Q: The target is the manganese transport regulator from Actinomycetes: MESPAADDYLKTVYAHTEWQPAPITPSQLAAKLGIAPSSVTEMVKKLAAAGLVSHVPYGAVRLTEDGEQRALGIVRRHRLIETWLVREFGYAWDEVHDEAEVLEHTISDRLLEGIDARLGRPRFDPHGDAIPDAFGRVERVPFVLLADADAGHTGRVLRVDDRDPELLRTLESAGLVIGGEVVVIPGGLRIDGAAVALPEGATDVVWLSA

The starting design is a 68-residue minibinder: QAFTREELREILRVLDRLEAQIDYYEQEFRRRHRHGHDGGRRRRFLRRVRRLIRALYQFVRRALAAFQ

Predicted structure:
Amino acid sequence: MESPAADDYLKTVYAHTEWQPAPITPSQLAAKLGIAPSSVTEMVKKLAAAGLVSHVPYGAVRLTEDGEQRALGIVRRHRLIETWLVREFGYAWDEVHDEAEVLEHTISDRLLEGIDARLGRPRFDPHGDAIPDAFGRVERVPFVLLADADAGHTGRVLRVDDRDPELLRTLESAGLVIGGEVVVIPGGLRIDGAAVALPEGATDVVWLSA
Amino acid sequence: QAFTREELREILRVLDRLEAQIDYYEQEFRRRHRHGHDGGRRRRFLRRVRRLIRALYQFVRRALAAFQ
């Protein structure tokens, strides 16, 4: 079963557990994809029949080994294209997601390899998400969610969730950059020696090195 | 690493496919949503896709000129 809809499901299931451990539920899938719960139920059944996910009724949806390999390929395509558009076409990190989705289904594997080589085979995208290599290998870095980090914690910003473009833009304006060193303080971060207050919700979308 | 001529031709093929899809969807959108219910959101999306296509064409044209 190969279709853009199936790929969107597999990518979403994979991404859900990259930075937090709880497996995705059908209701979370419906919310993330913006579709009816009955449509999710139907597609999850099809994906399970195709051997791409495992699912018990009313329970978590998990990728099989085959499902994960397919998801990693789609994730690689998406993240390489995002990186390319940001680096070479002047896209901001808060506006690139939809453009990458337009291209990810039409770019050939040959062109994707050319993009990868041109970019220097990047290991991480503009948001800090890992880019799988051509063999599906993903670099893992020890991390902590900002909400779980103690005051005084010094680390580098590893990743920012791209689900809310307005929040991304606000964080960028406050000086938060991927790879930048920060110190956790009550109510915010210290960046380059300056205390920065964070907007509500920011601590749930920023990951630091452990 | 610079793209090869073959890679640049592949980008052109991608752009041709995107343009064909956009023209079709835009025509269907206008036919179905002439009075603009959620048309603003879709119109903004179509403008972004056309901007992307234009940027990619310009990128390829500049890159091909560098082979001369």

Where do they meet?

A: The binder's opening loop and two helices cover a mostly helical site, with a hydrophobic stretch around Trp84, Phe89, Leu103 and Leu111, an acidic patch at Glu95, Asp98 and Glu99, and Arg110 and Arg118 towards one end. Residues numbered 84 and above are the target's; lower numbers are the binder's. Every structure and outcome here is a model's prediction, untested by experiment. Each step is compared with the reference, the best design so far.

Q: The first step puts methionine in place of both Ala2, which grazes Arg118, and Ile11, which rests on Trp84 and Leu111. Leucine replaces Phe59, which lies against Phe89 and Arg118. Is complex formation favoured?

A: It is predicted to be strongly disfavoured. No reliable arrangement emerges, and this step alone cannot separate the swaps.

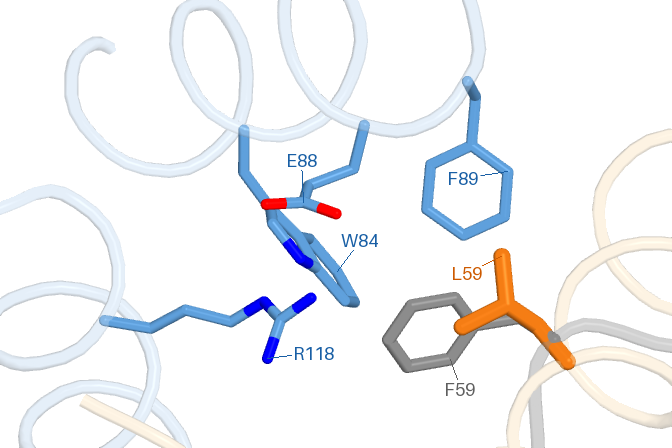
Leucine in place of Phe59 near Trp84, Glu88, Phe89 and Arg118, with the old side chain gray, the new orange and target residues blue. Only one of the repeated predictions is pictured each time, with dashes for its possible hydrogen bonds; the discussion ignores those that don't recur across predictions.

Q: Next, histidine replaces Phe3, which touches Trp84, Ile115 and Arg118, and also Arg17, which hydrogen-bonds to Thr106's backbone. Alanine replaces Leu56, which meets Trp84, Phe89 and Leu103. Help or harm?

A: They hurt predicted binding badly, leaving the binder's placement uncertain. Lost hydrophobic packing is plausible, but no single swap can be blamed.

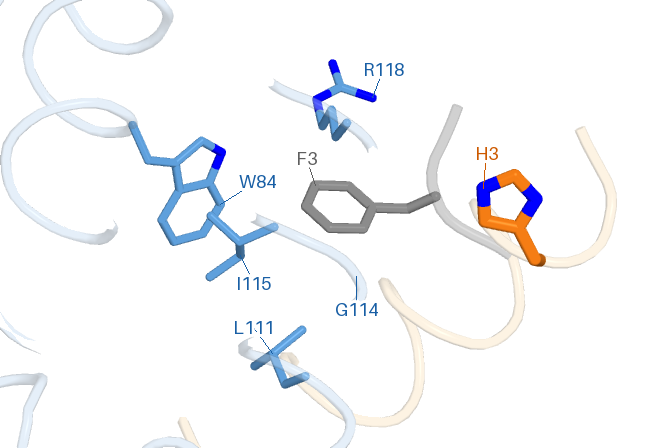
Histidine in place of Phe3, overlaid on the reference pose, near Trp84, Ile115 and Arg118.

Q: Is leucine in place of Phe59, the helix 2 neighbour of Phe89 and Arg118, favourable by itself?

A: No, it is computed to be very unfavourable, with no trustworthy complex. Leucine probably lacks the ring's reach and flat face. This swap could suffice to explain the first step.

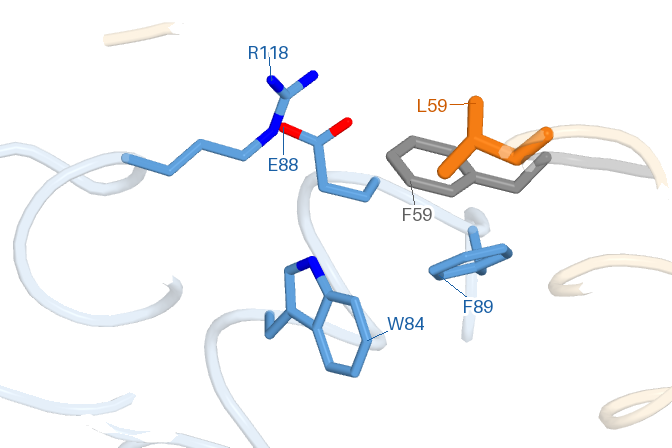
Leucine in place of Phe59 beside Phe89 and Arg118.

Q: Does glycine in place of Ala55, which only brushes Phe89, enhance binding?

A: No, predicted binding is diminished. The faint contact persists, so contacts don't explain it; glycine's flexibility may destabilise helix 2.

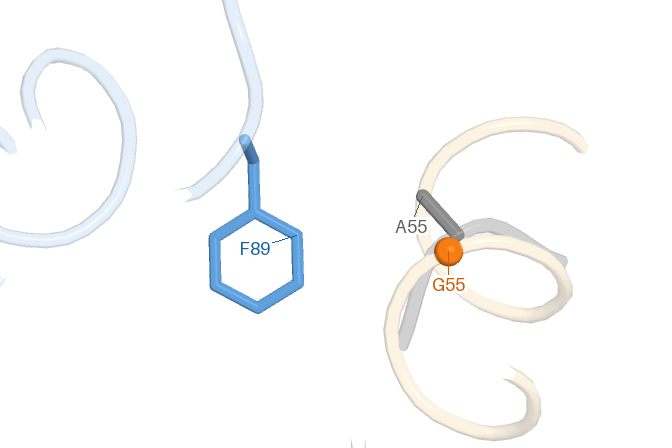
Glycine in place of Ala55 near Phe89.

Q: Is the complex favoured by tryptophan in place of Ala2, the loop residue grazing Arg118?

A: It is disfavoured in the model. The new ring lies against Arg118, but Gln1 loses Ala117 and Phe59 loses Arg118. Its bulk may disturb neighbouring contacts.

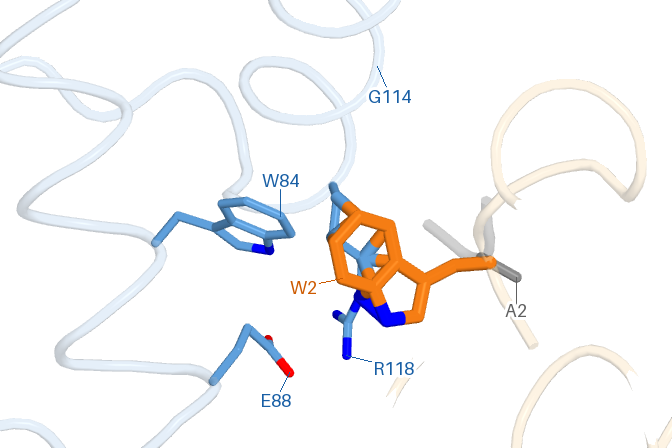
Tryptophan in place of Ala2 near Trp84 and Arg118.

Q: In helix 1, Glu10 hydrogen-bonds to Ser108 and leans on Leu111. Does valine in its place help or hurt?

A: It is expected to hurt greatly, and the binder finds no convincing position. Valine cannot make that hydrogen bond and suits helices less well; either could matter.

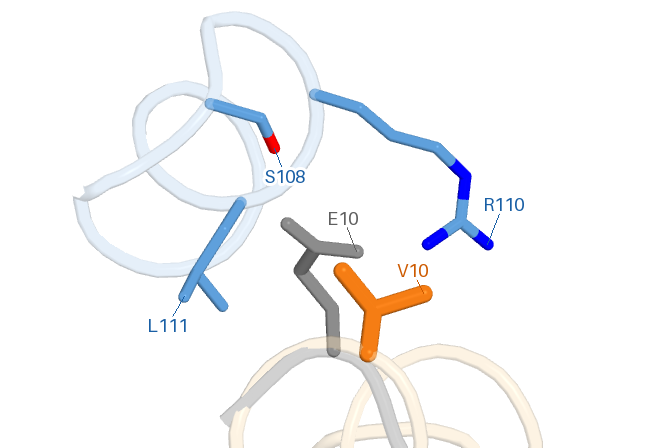
Valine in place of Glu10, overlaid on the reference pose, near Ser108, Arg110 and Leu111.

Q: Take tyrosine in place of Phe3, by Trp84; leucine in place of Glu10, Ser108's partner; and arginine in place of Leu52, which contacts Tyr91, Glu99 and Leu103. Is that favourable?

A: No, the prediction is highly unfavourable, without a dependable pose. Losing Glu10's hydrogen bond could contribute, as could putting charge against Leu103.

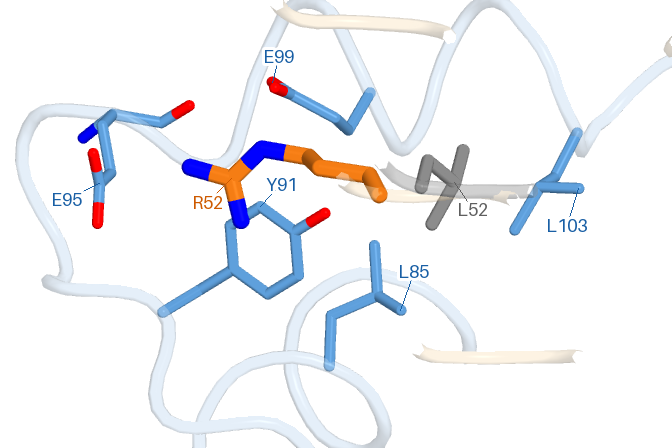
Arginine in place of Leu52, overlaid on the reference pose, near Tyr91, Glu99 and Leu103.

Q: Is binding enhanced by methionine alone in place of Phe3, which touches Trp84, Ile115 and Arg118?

A: No, modelled binding is reduced. Met3 keeps only Arg118, although Arg51 gains a salt bridge to Glu95. An aromatic ring seems better at reaching Trp84.

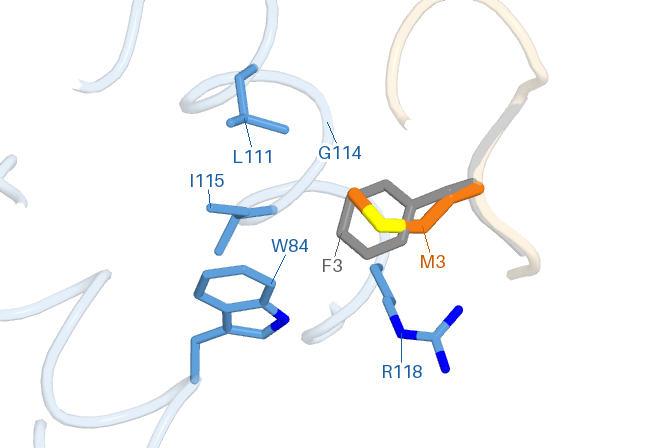
Methionine in place of Phe3 near Trp84, Ile115 and Arg118.

Q: Now tyrosine replaces that same Phe3. Aspartate replaces Glu7, which skims Arg110, Leu111 and Gly114, and histidine replaces Phe67, which has no lasting target contact. Favoured or disfavoured?

A: Disfavoured, by prediction. Tyr3 hydrogen-bonds to Trp84 and Glu88, Asp7 forms a salt bridge with Arg110, and His67 stays clear. However, Gln1 loses Ala117 and Phe59 loses Arg118. New polar bonds evidently don't guarantee a gain.

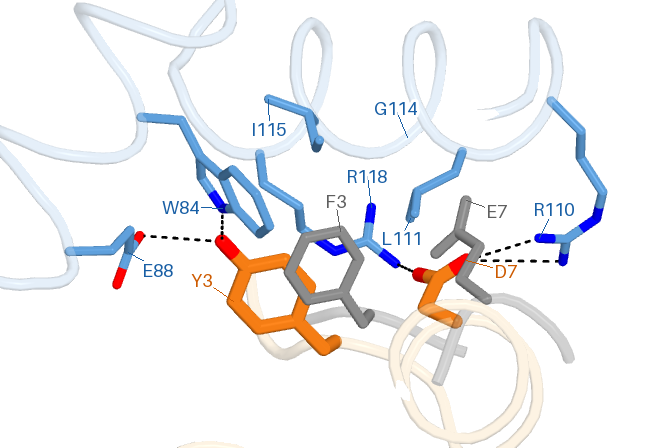
Tyrosine in place of Phe3 and aspartate in place of Glu7 near Trp84, Glu88 and Arg110.

Q: What about valine in place of Ala2, at Arg118's edge; glutamine in place of Glu6, against Arg110; and tyrosine in place of Glu10, bonded to Ser108? Do they help?

A: They hurt computed binding severely, and the docking becomes unreliable. Every variant lacking Glu10 has fared this way, which points there without clearing the other swaps.

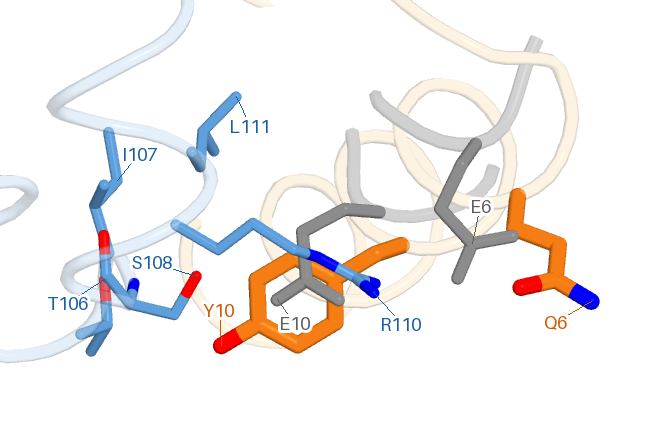
Tyrosine in place of Glu10 and glutamine in place of Glu6 near Ser108, Arg110 and Leu111.

Q: Histidine replaces Leu18, which touches Val102; lysine replaces Leu52, by Tyr91, Glu99 and Leu103; and glutamate replaces Phe59, by Phe89 and Arg118. Is the change favourable?

A: No, it is predicted to be deeply unfavourable, with no credible complex. All three make hydrophobic contact residues polar, and losing Phe59's ring may be enough.

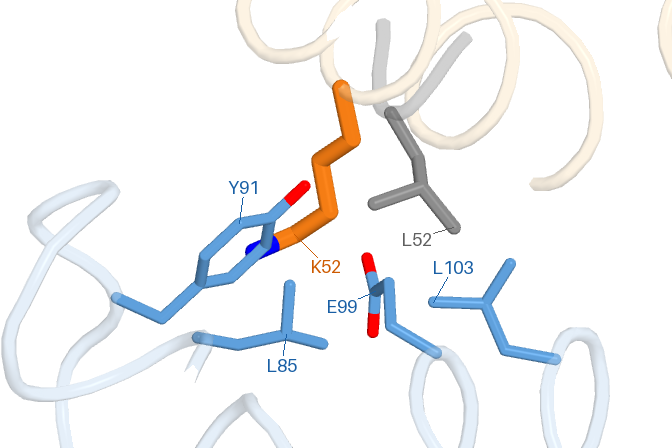
Lysine in place of Leu52, overlaid on the reference pose, near Tyr91, Glu99 and Leu103.

Q: Serine replaces Gln1, which touches Ala117 and bonds to Arg118 through its backbone. Isoleucine replaces Arg48, which bonds to Glu95's backbone and forms salt bridges with Asp98 and Glu99. Leucine again replaces Phe59, beside Phe89. Is binding enhanced?

A: No, predicted binding falls sharply and the pose is unresolved. Leu59 does that alone, so this says little about the other swaps.

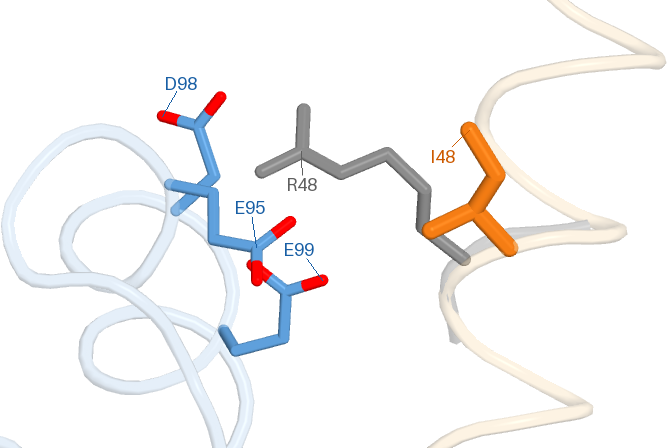
Isoleucine in place of Arg48, overlaid on the reference pose, near Glu95, Asp98 and Glu99.

Q: Consider serine in place of Gln1 and tyrosine in place of Phe3, both Arg118 contacts, with aspartate in place of Glu6, beside Arg110. Is the complex favoured?

A: Predicted formation is about unchanged, so the reference stays. Ser1 touches Arg118, Tyr3 hydrogen-bonds to Trp84, and salt bridges join Asp6 to Arg110, Glu7 to Arg118 and Arg51 to Glu95. Leu52 loses Tyr91 and Phe59 loses Arg118, so gains and losses may cancel.

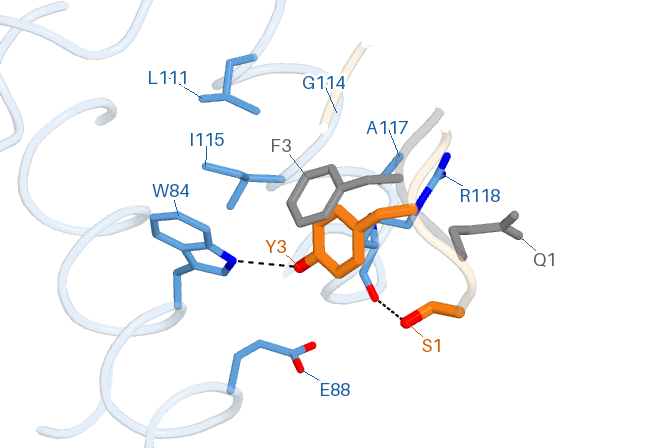
Tyrosine in place of Phe3 and serine in place of Gln1 near Trp84, Ala117 and Arg118.

Q: Ile11, in helix 1, rests on Trp84 and Leu111. Does methionine alone in its place help or hurt?

A: It helps predicted binding, and this becomes the reference. Met11 keeps both partners, while Arg48 packs less against Glu99. The contacts don't explain the gain, but a flexible, unbranched side chain may fit more comfortably.

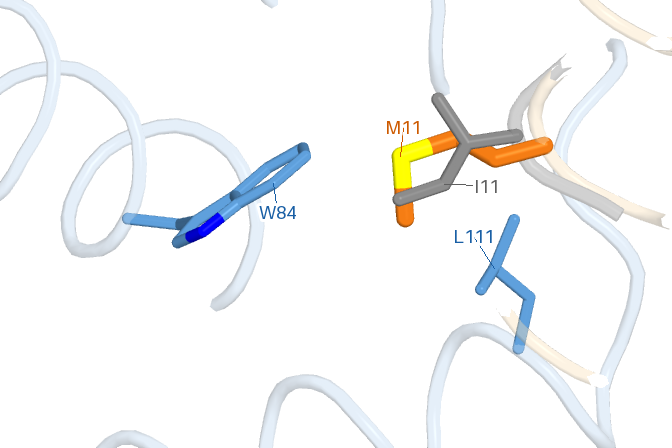
Methionine in place of Ile11 beside Trp84 and Leu111.

Q: With Met11 retained, tyrosine replaces Phe3, now touching Trp84, Gly114, Ile115 and Arg118. Isoleucine replaces Arg48, bonded to the acidic patch, and glutamine replaces Ala63, which has no regular target contact. Is this favourable?

A: Yes, it is computed to be favourable, and all three carry into the new reference. Tyr3 hydrogen-bonds to Trp84 and Glu88, Ile48 lies against Asp98 and Glu99, and Gln63 stays clear. Arg118 gains a hydrogen bond from Gln1 and a salt bridge with Glu7, while Val49 loses Val102. The polar network may contribute, but no swap is isolated, and earlier Tyr3 combinations bring no gain.

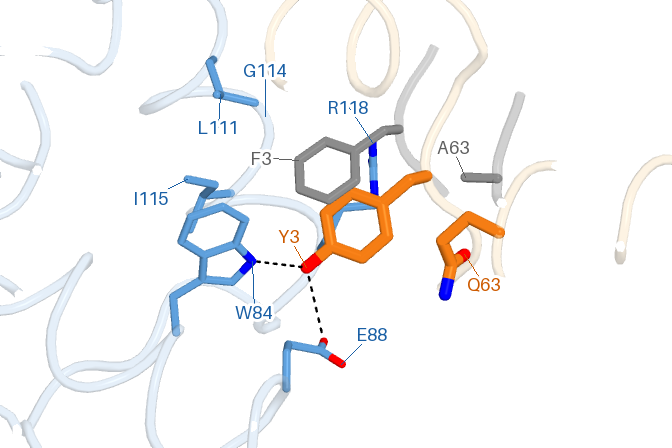
Tyrosine in place of Phe3 and glutamine in place of Ala63, with target residues including Trp84, Glu88 and Arg118.

Q: From there, methionine replaces Ile48, by Asp98 and Glu99; asparagine replaces Leu52, against Glu99, Val102 and Leu103; and glutamine replaces Ala55, which brushes Phe89 and Tyr91. Is binding enhanced?

A: No, expected binding is greatly diminished, with no settled placement. Losing Leu52's hydrophobic side chain is a plausible cause, though it never changes alone.

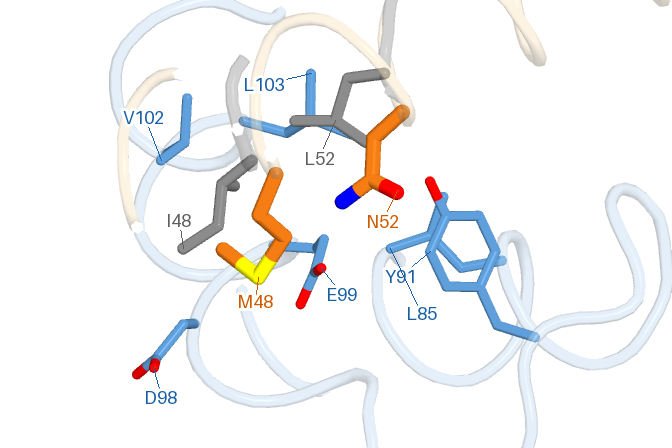
Asparagine in place of Leu52 and methionine in place of Ile48, overlaid on the reference pose, near Glu99, Val102 and Leu103.

Q: Which design is best overall?

A: The one carrying Tyr3, Met11, Ile48 and Gln63, which has a confidently modelled interface and better predicted binding than the start: QAYTREELREMLRVLDRLEAQIDYYEQEFRRRHRHGHDGGRRRRFLRIVRRLIRALYQFVRRQLAAFQ

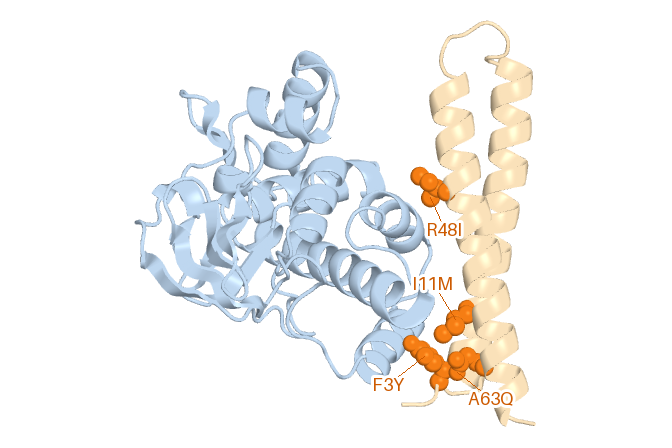
The final complex, with the target pale blue, the binder pale orange and side chains that differ from the start as orange spheres.

Q: What does this target want from a binder?

A: The predictions most clearly favour phenylalanine at 59 against Phe89, glutamate at 10 bonding to Ser108, and methionine over isoleucine at 11 against Trp84 and Leu111. Position 3 seems to want phenylalanine or tyrosine near Trp84 and Arg118. Leucines at 18, 52 and 56 cover the surface around Val102, Leu103 and Phe89, though the evidence for them comes from combined swaps.

At the edges, the best design pairs Glu7 with Arg118, Arg44 with Asp98 and Arg51 with Glu95, while position 48 can do without its charge in that setting. The predictions argue against tryptophan at 2, glycine at 55, losing Glu10 or Phe59's ring, and, less certainly, making those leucines smaller or polar.